# Reading a nanobody interface, swap by swap

The target, 5-formyltetrahydrofolate cyclo-ligase from Cytophagia: MNKKVLRSMFLEKRLTLTAEEHGRRNEQLLKHCQQFVNSRTSLKTAHIFVSMPEQNEPDTLKLIDWLIGEKQMSVLSSKTFYKERRLSHHKIINSTDFVLNPKGIPEPTNSALEDPKQIDIVFVPLISFDEQGNRIGYGAGLYDRFLKEVRSDCLKVGMAITPPLNTIDYTNEFDVSLDFCINHLGIYKF

The starting nanobody: EVQLVESGGGLVQTGDSLRLSCAASGSDETPDLSAWFRQAPGKQRELVARVLIDGSTKYADFAKVRFTISRDTAKQTVYLQMSSLRPEDTAVYYCAVILNGRAYWGQGTQVTVSS

A model of the two together, with the target as the first chain:
């Protein structure tokens, strides 16, 4: 089964989640993310994507506000440069500190650039993952390029609201390794 | 900006056929998937049929025999051919596509089947 078809099947599963089930899974995801962050002693700066509820994505909005308000962390998010296939990083002050770009994706309002070397933890959006740490992302390699720019000790943590596959069976995919994935079922270490 | 426009709904009688159309604008790319959903009054939105990027299809049990999903990639249009319509098919029908990992929805078209 090729990667595009497998991605489509997981996007179908995500598209068909009811609002009730999406909400239930995101409550558990938030709890597990909070447990993960609370178990660590030196996280000062996080990078996280701003979720869109209508996409049935892993919901990051409450996590963003919790990281800033309760954990007193600096939080960065990204703007996308589609022609260059790269990200720029910008501080946000809460989960509403964004504007939609022409593709309808939330991006920070702040124009000041931030150095990715300051980031202690990156929450990486996933479509799916398997129990060996293989993942299906959104394509285009944006996060793979970004993750090469962070420090080697920066935690790379995937976020998903689907159960893992037993195995993702495809060839010729080279992704930057993740340290963990977190979903509504738990925390997976690789 | 990707926009979806549904058409072809309306008021029909039991036993009639309808063809719903969903035209996508703002992208020339083949969607990861294209789908039709419906929402009857007081019910949750449910999948009717979908077609994946490789052309494979899936149907809800109520649609397997009577409905056909198809796609014209040159026109960026997905269709739902509905036959032998029944009053229980009365609903707002929504088109959805996923392009580059993102879902886009139409505003819906009403189908009403009178007895």
């Amino acid at each position: 089964m090729n990667k595009k078809v497998l991605r489509s099947m997981f996007l179908e599963k995500r598209l068909t989640l009811t609002a009730e089930e999406h909400g239930r899974r995101n409550e558990q995801l938030l709890k597990h993310c909070q447990q993960f962050v609370n178990s660590r002693t030196s996280l000062k700066t996080a990078h996280i994507f701003v979720s869109m509820p209508e996409q049935n994505e892993p919901d990051t909005l409450k996590l963003i506000d919790w990281l800033i308000g309760e954990k007193q962390m600096s939080v960065l998010s990204s703007k996308t440069f589609y022609k260059e296939r790269r990200l720029s990083h910008h501080k946000i002050i809460n989960s509403t500190d964004f504007v939609l770009n022409p593709k309808g994706i939330p991006e920070p309002t702040n124009s000041a650039l931030e150095d990715p070397k300051q980031i202690d933890i990156v929450f990486v959006p996933l479509i799916s993952f398997d129990e060996q740490g293989n993942r299906i992302g959104y394509g285009a390699g944006l996060y793979d390029r970004f993750l090469k720019e962070v420090r080697s000790d920066c935690l790379k943590v995937g976020m998903a609201i689907t159960p893992p596959l037993n195995t993702i069976d495809y060839t010729n995919e080279f992704d930057v390794s993740l340290d963990f994935c977190i979903n509504h079922l738990g925390i997976y270490k690789f | 900006e990707v926009q979806l426009v549904e058409s072809g709904g309306g008021l029909v009688q039991t036993g009639d056929s309808l063809r719903l159309s969903c035209a996508a604008s703002g992208s020339d790319e083949t969607p990861d998937l294209s789908a039709w959903f419906r929402q009857a009054p007081g019910k949750q939105r449910e999948l009717v049929a979908r077609v994946l990027i490789d052309g494979s299809t899936k149907y809800a049990d109520f649609a397997k025999v009577r409905f056909t999903i198809s796609r014209d990639t040159a026109k960026q249009t997905v269709y739902l051919q509905m036959s032998s319509l029944r009053p229980e098919d009365t609903a707002v029908y929504y088109c959805a596509v996923i392009l580059n990992g993102r879902a886009y929805w139409g505003q819906g078209t009403q189908v009403t089947v009178s007895s």

The site centers on the target's N-terminal helix, where charged K4, R7 and E12 sit among nonpolar V5, L11 and L15. Nearby lie the target's E54 and Q55, K103 to I105, I127, and the G137 to G139 loop. The nanobody approaches with all three CDR loops and some framework, and its residues are numbered sequentially, without an antibody scheme.

All structures and changes in binding here come from computation, not from measurement. Each design is compared with the baseline, the best design up to that point.

## The CDR loops along the target's N-terminal helix

What does I53→L + D54→N do in CDR2?

Prediction: The pair is strongly deleterious. In the baseline, I53 rests against the target's K4 and V5, and D54 against V5. The variant has no reliable pose, so its contacts are unknown. Shifting a branch point and removing a charge look conservative, but one or both may upset the loop's fit.

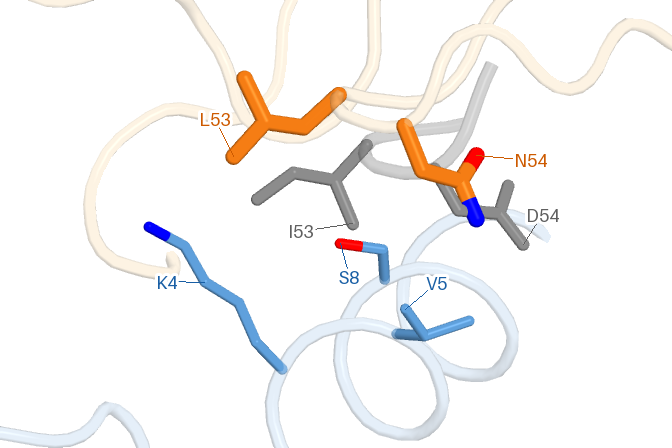
I53→L + D54→N near the target's K4, V5 and S8, with old side chains gray, new ones orange and target residues blue. Each close-up shows one of several predicted models, with close polar atoms joined by dashes; the text goes by what most predictions agree on, which may be fewer bonds.

How does D32→S + G101→R, in CDR1 and CDR3, fare?

Prediction: The modelled interaction gets weaker. S32 keeps a backbone hydrogen bond to the target's S8 but loses the salt bridge to R7 and the packing on L11. G101's backbone bonded to the target's R14, whereas R101 reaches its M52, I105 and Y138, bonds to the V50 backbone and pairs with E57. These gains apparently fail to offset the losses, though neither swap is isolated.

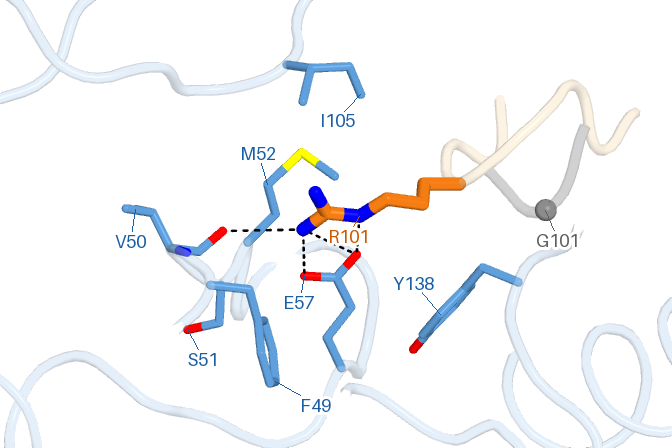
G101→R among the target's V50, M52, E57, I105 and Y138.

What follows from I98→R + A103→K in CDR3?

Prediction: The swaps greatly destabilize the complex, and the model cannot place the binder with confidence. I98 covered the target's L11 and L15, while A103's backbone bonded to its Q55. Long, charged side chains plausibly suit this nonpolar patch poorly.

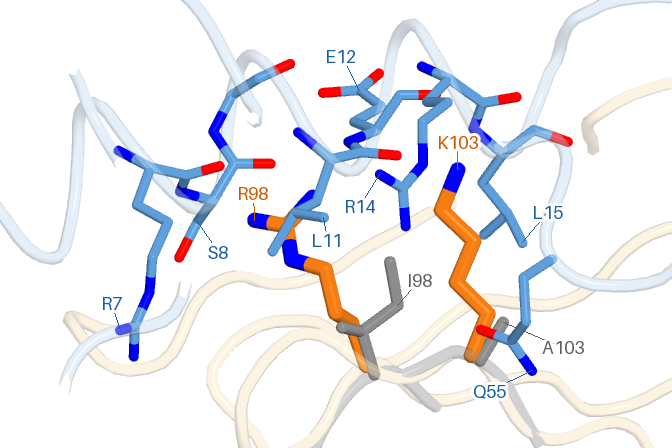
I98→R + A103→K laid onto the earlier pose, near the target's L11, L15 and Q55.

What about D32→G + L33→W in CDR1?

Prediction: This pair stabilizes the complex. G32 gives up the salt bridge to the target's R7 and only grazes K4 and S8. Where L33 touched the target's L11 and E12, W33 spreads over S8, E12 and L15 and hydrogen-bonds to E12. Tryptophan's broad ring and NH donor seem suited to this mixed surface, although the swaps share the credit. Framework residues Q44 and W105 also gain bonds to the target's backbone. This design becomes the baseline.

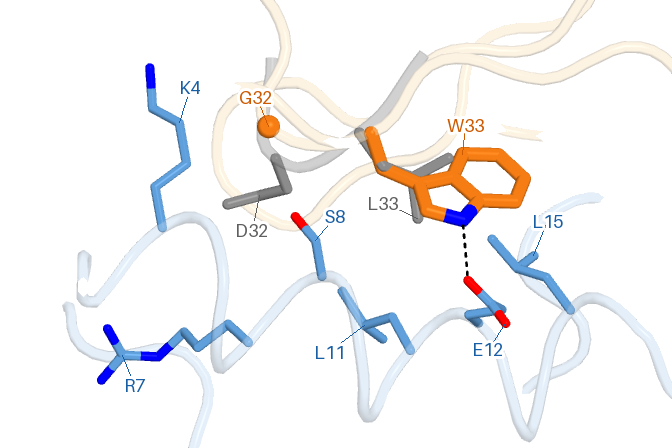
D32→G + L33→W beside the target's R7, S8, L11, E12 and L15.

How does I98→R behave alone?

Prediction: It is highly deleterious, and no trustworthy pose emerges. Baseline I98 lies against the target's S8, L11 and L15. Arginine would probably bury a charge there, close to the target's own R7. This swap alone could account for the earlier loss with A103→K.

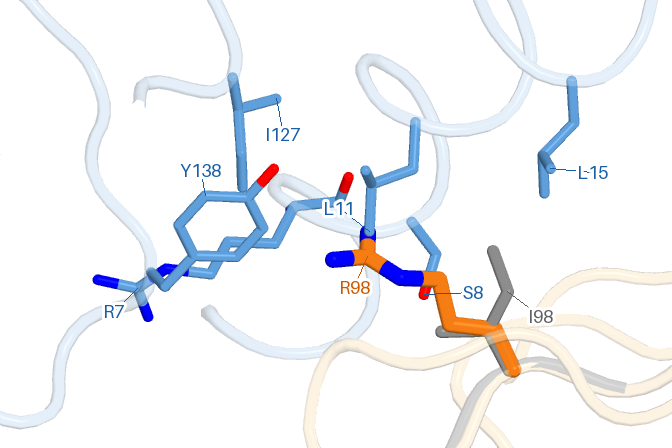
I98→R laid onto the earlier pose, near the target's R7, S8, L11 and L15.

## CDR3 near the target's Q55

What is the effect of A103→V?

Prediction: The modelled interaction weakens. Valine keeps alanine's contact with the target's L15 and backbone bond to Q55, and adds packing on Q55. However, binder I98 loses the target's L15, and binder Q44 no longer packs on its T18. The branched side chain may be nudging the nanobody out of position.

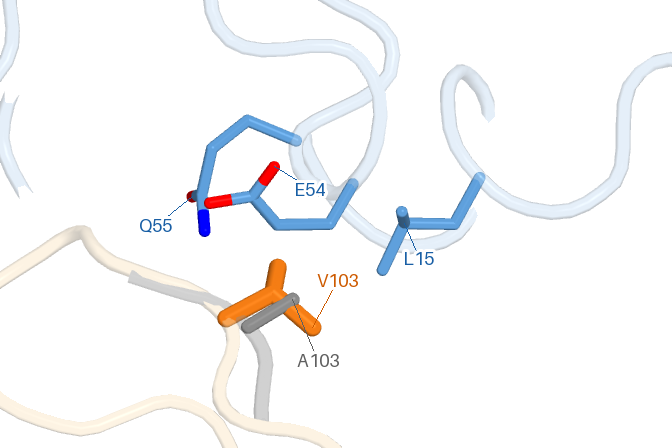
A103→V beside the target's L15, E54 and Q55.

And R102→K + A103→N?

Prediction: The complex is sharply destabilized, with an uncertain pose. R102 had hydrogen-bonded to the backbone of the target's K103, and A103 sat against its L15. Lysine keeps the charge but has less reach, while asparagine brings polar bulk to a leucine. Either could be responsible.

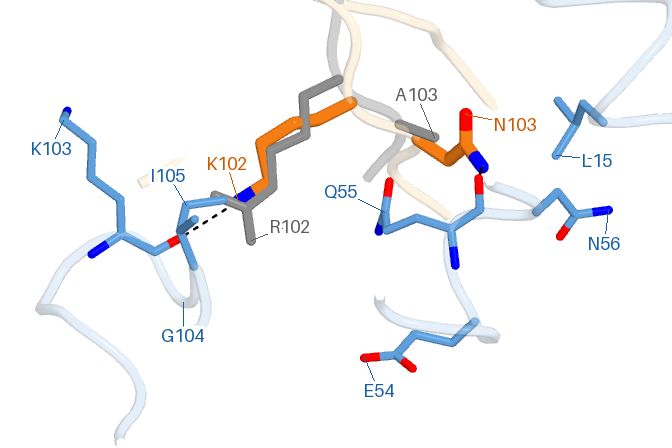
R102→K + A103→N near the target's L15, Q55 and K103.

## CDR1 near the target's K4, with partners in other loops

What does T30→N do in CDR1?

Prediction: It is neutral. T30's backbone bonded to the target's K4, while N30 makes no lasting contact, so that bond seems to contribute little. The baseline keeps threonine.

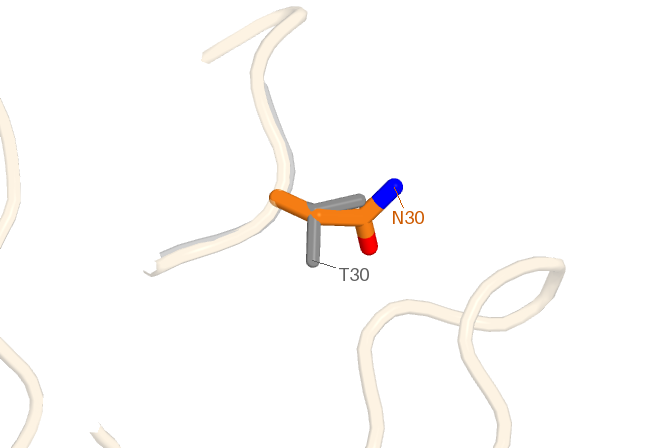
T30→N, with no target residue close enough to draw.

What happens with T30→I + K58→E, spanning CDR1 and CDR2?

Prediction: The modelled interaction gets much weaker. Neither new residue holds a steady contact, so the bond to the target's K4 and K58's salt bridge to its E12 both disappear. Since the first was dispensable with T30→N, the charge reversal near E12 is the likelier cause, though it is not tested alone.

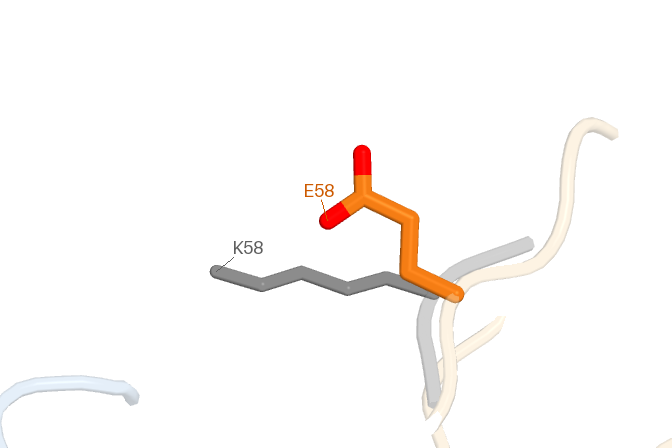
K58→E with the old binder laid onto the new pose and no target residue close enough to draw.

How does G32→P + I98→V, in CDR1 and CDR3, compare?

Prediction: The combination is beneficial. Where glycine only brushed the helix, P32 packs against the target's K4 and V5, and binder E29 gains a salt bridge to K4. V98 retains the target's S8 and L11 but lets go of L15. Proline may steady the loop, or the smaller valine may ease the fit. Both carry forward into the new baseline.

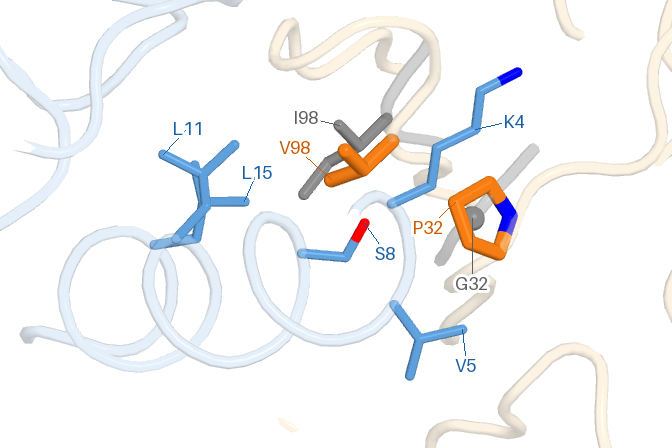
G32→P + I98→V along the target's K4, V5, S8, L11 and L15.

## CDR3 and the middle of CDR1

What comes of R102→Y + A103→Y in CDR3?

Prediction: The swaps are severely deleterious and leave the pose unresolved. In this baseline, R102 pairs with the target's E54 and bonds to its K103 backbone. Tyrosine removes that charge, and a second ring may crowd the spot where A103 meets the target's L15.

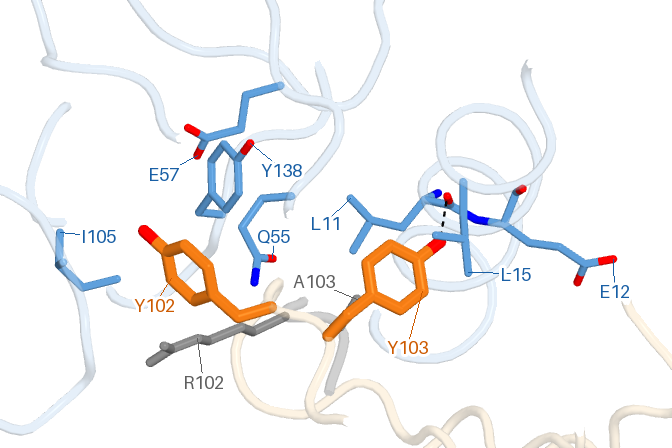
R102→Y + A103→Y near the target's L15, Q55, I105 and Y138.

Next, what of W33→L + A103→V?

Prediction: They destabilize the complex heavily, and no dependable pose is found. Leucine cannot make W33's hydrogen bond to the target's E12 and offers less surface for S8 and L15. A103→V was already unfavorable on an earlier baseline, so the loss cannot be assigned to position 33 alone.

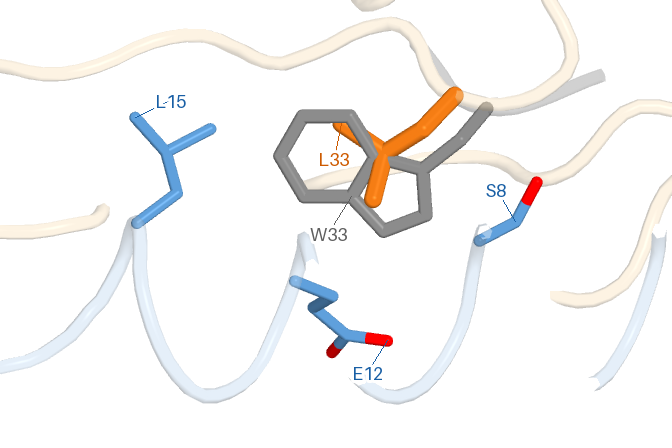
W33→L beside the target's S8, E12 and L15.

How does W33→H + R102→T turn out?

Prediction: The modelled interaction is far weaker, with the binder's placement in doubt. Histidine can donate a hydrogen bond but is probably too small to span the target's S8, E12 and L15. Threonine lacks arginine's charge and reach toward the target's E54 and K103. Their shares of the loss are unknown.

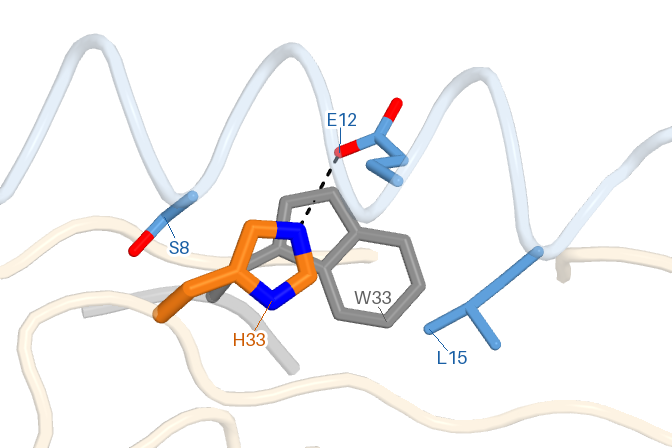
W33→H beside the target's S8, E12 and L15.

## The tip of CDR3 and the target's loops

What does G101→D do?

Prediction: It stabilizes the complex. Glycine only skimmed the target here. Aspartate forms a salt bridge with the target's R7, hydrogen-bonds to the G139 backbone and packs against R7, I127 and Y138. A short acid appears to match this pocket, and it gives R7 the charged partner it lost with D32→G. The swap joins the baseline.

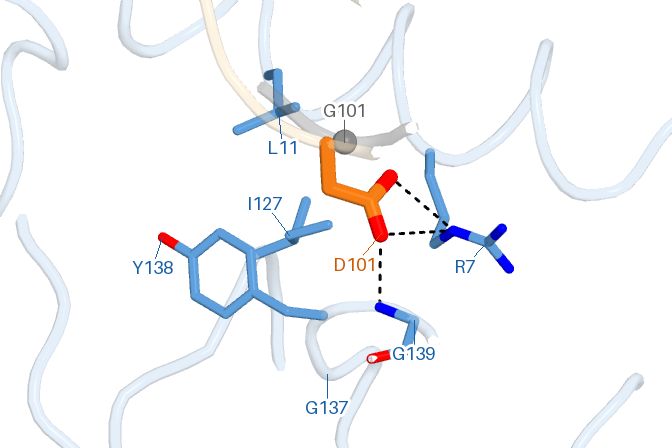
G101→D among the target's R7, I127, Y138 and G139.

What results from R50→S + R102→F, in CDR2 and CDR3?

Prediction: The pair is strongly deleterious. R50's salt bridge to the target's E12 becomes a hydrogen bond from serine. F102 trades the bond to the target's K103 backbone for packing on its M52 and Q55, while binder E29, W33 and D101 each lose a contact. As with K58→E, removing positive charge near E12 is a plausible cause, but F102 may contribute.

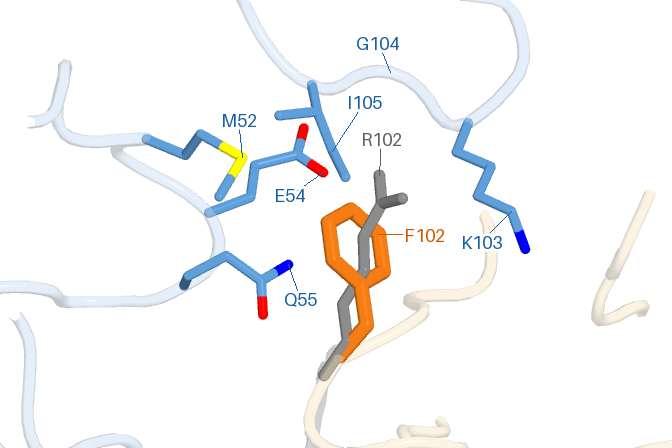
R102→F near the target's M52, Q55 and K103.

Where does P32→G + R102→H leave the design?

Prediction: Binding is essentially unchanged. G32 exchanges packing on the target's K4 and V5 for a backbone bond to S8, while binder I53 and D54 pick up K4 and V5. H102 leaves the target's K103 backbone, touches its M52 and bonds to Q55. The trades seem to balance, and the baseline stays.

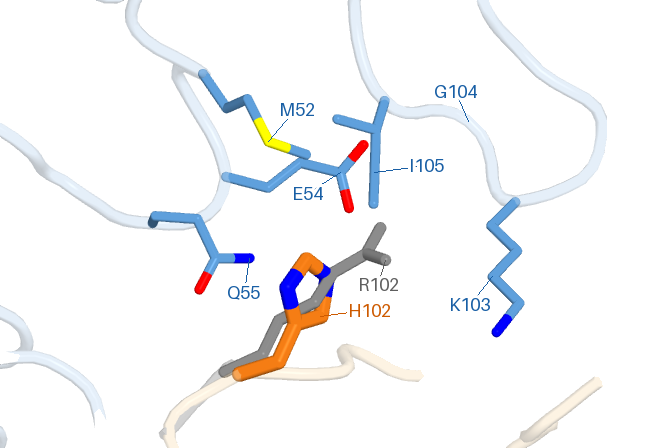
R102→H near the target's M52, Q55 and K103, in the design that also carries P32→G.

What does R102→H do by itself?

Prediction: It is neutral and is not carried forward. Histidine packs against and bonds to the target's Q55, apparently compensating for the lost bond to its K103 backbone. Since adding P32→G makes little difference, proline looks dispensable in this setting.

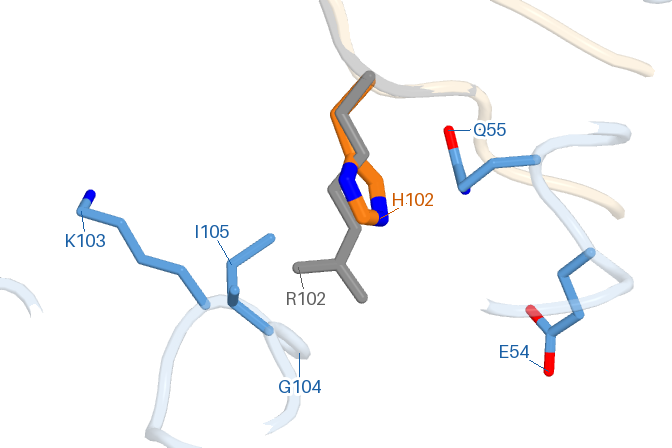
R102→H near the target's E54, Q55 and K103.

## What this target wants from a binder

The best design carries D32→P + L33→W + I98→V + G101→D. It has a confidently modelled interface and is predicted to bind far better than the starting nanobody.

Its sequence: EVQLVESGGGLVQTGDSLRLSCAASGSDETPPWSAWFRQAPGKQRELVARVLIDGSTKYADFAKVRFTISRDTAKQTVYLQMSSLRPEDTAVYYCAVVLNDRAYWGQGTQVTVSS

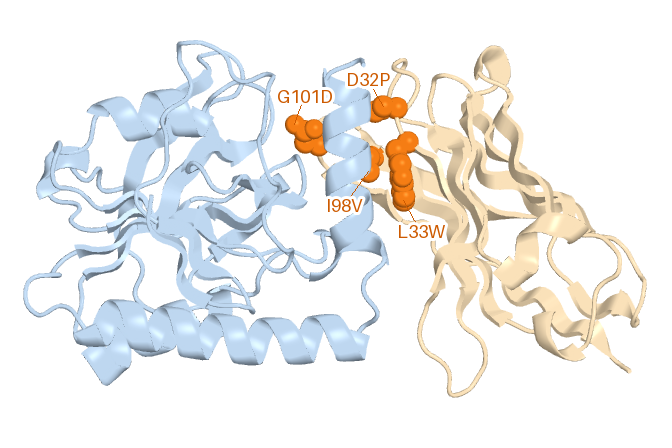
The whole final complex, with the target pale blue, the binder pale orange and side chains that differ from the start as orange spheres.

The predictions favor tryptophan at binder position 33, covering the target's S8, E12 and L15, with positive R50 and K58 also meeting E12. They favor aspartate at 101, facing the target's R7 and G139 backbone. Of these, only the aspartate is supported by a single swap.

Position 98 suits a modest nonpolar side chain such as valine, and 103 does best as alanine. Position 102 accepts arginine or histidine, both hydrogen-bond donors. CDR1 has some latitude, with proline or glycine at 32 and threonine or asparagine at 30.

The predictions argue against arginine at 98 and extra bulk at 103. On the evidence of paired swaps, they also discourage shrinking W33, removing positive charge near the target's E12, and changing I53 and D54 together.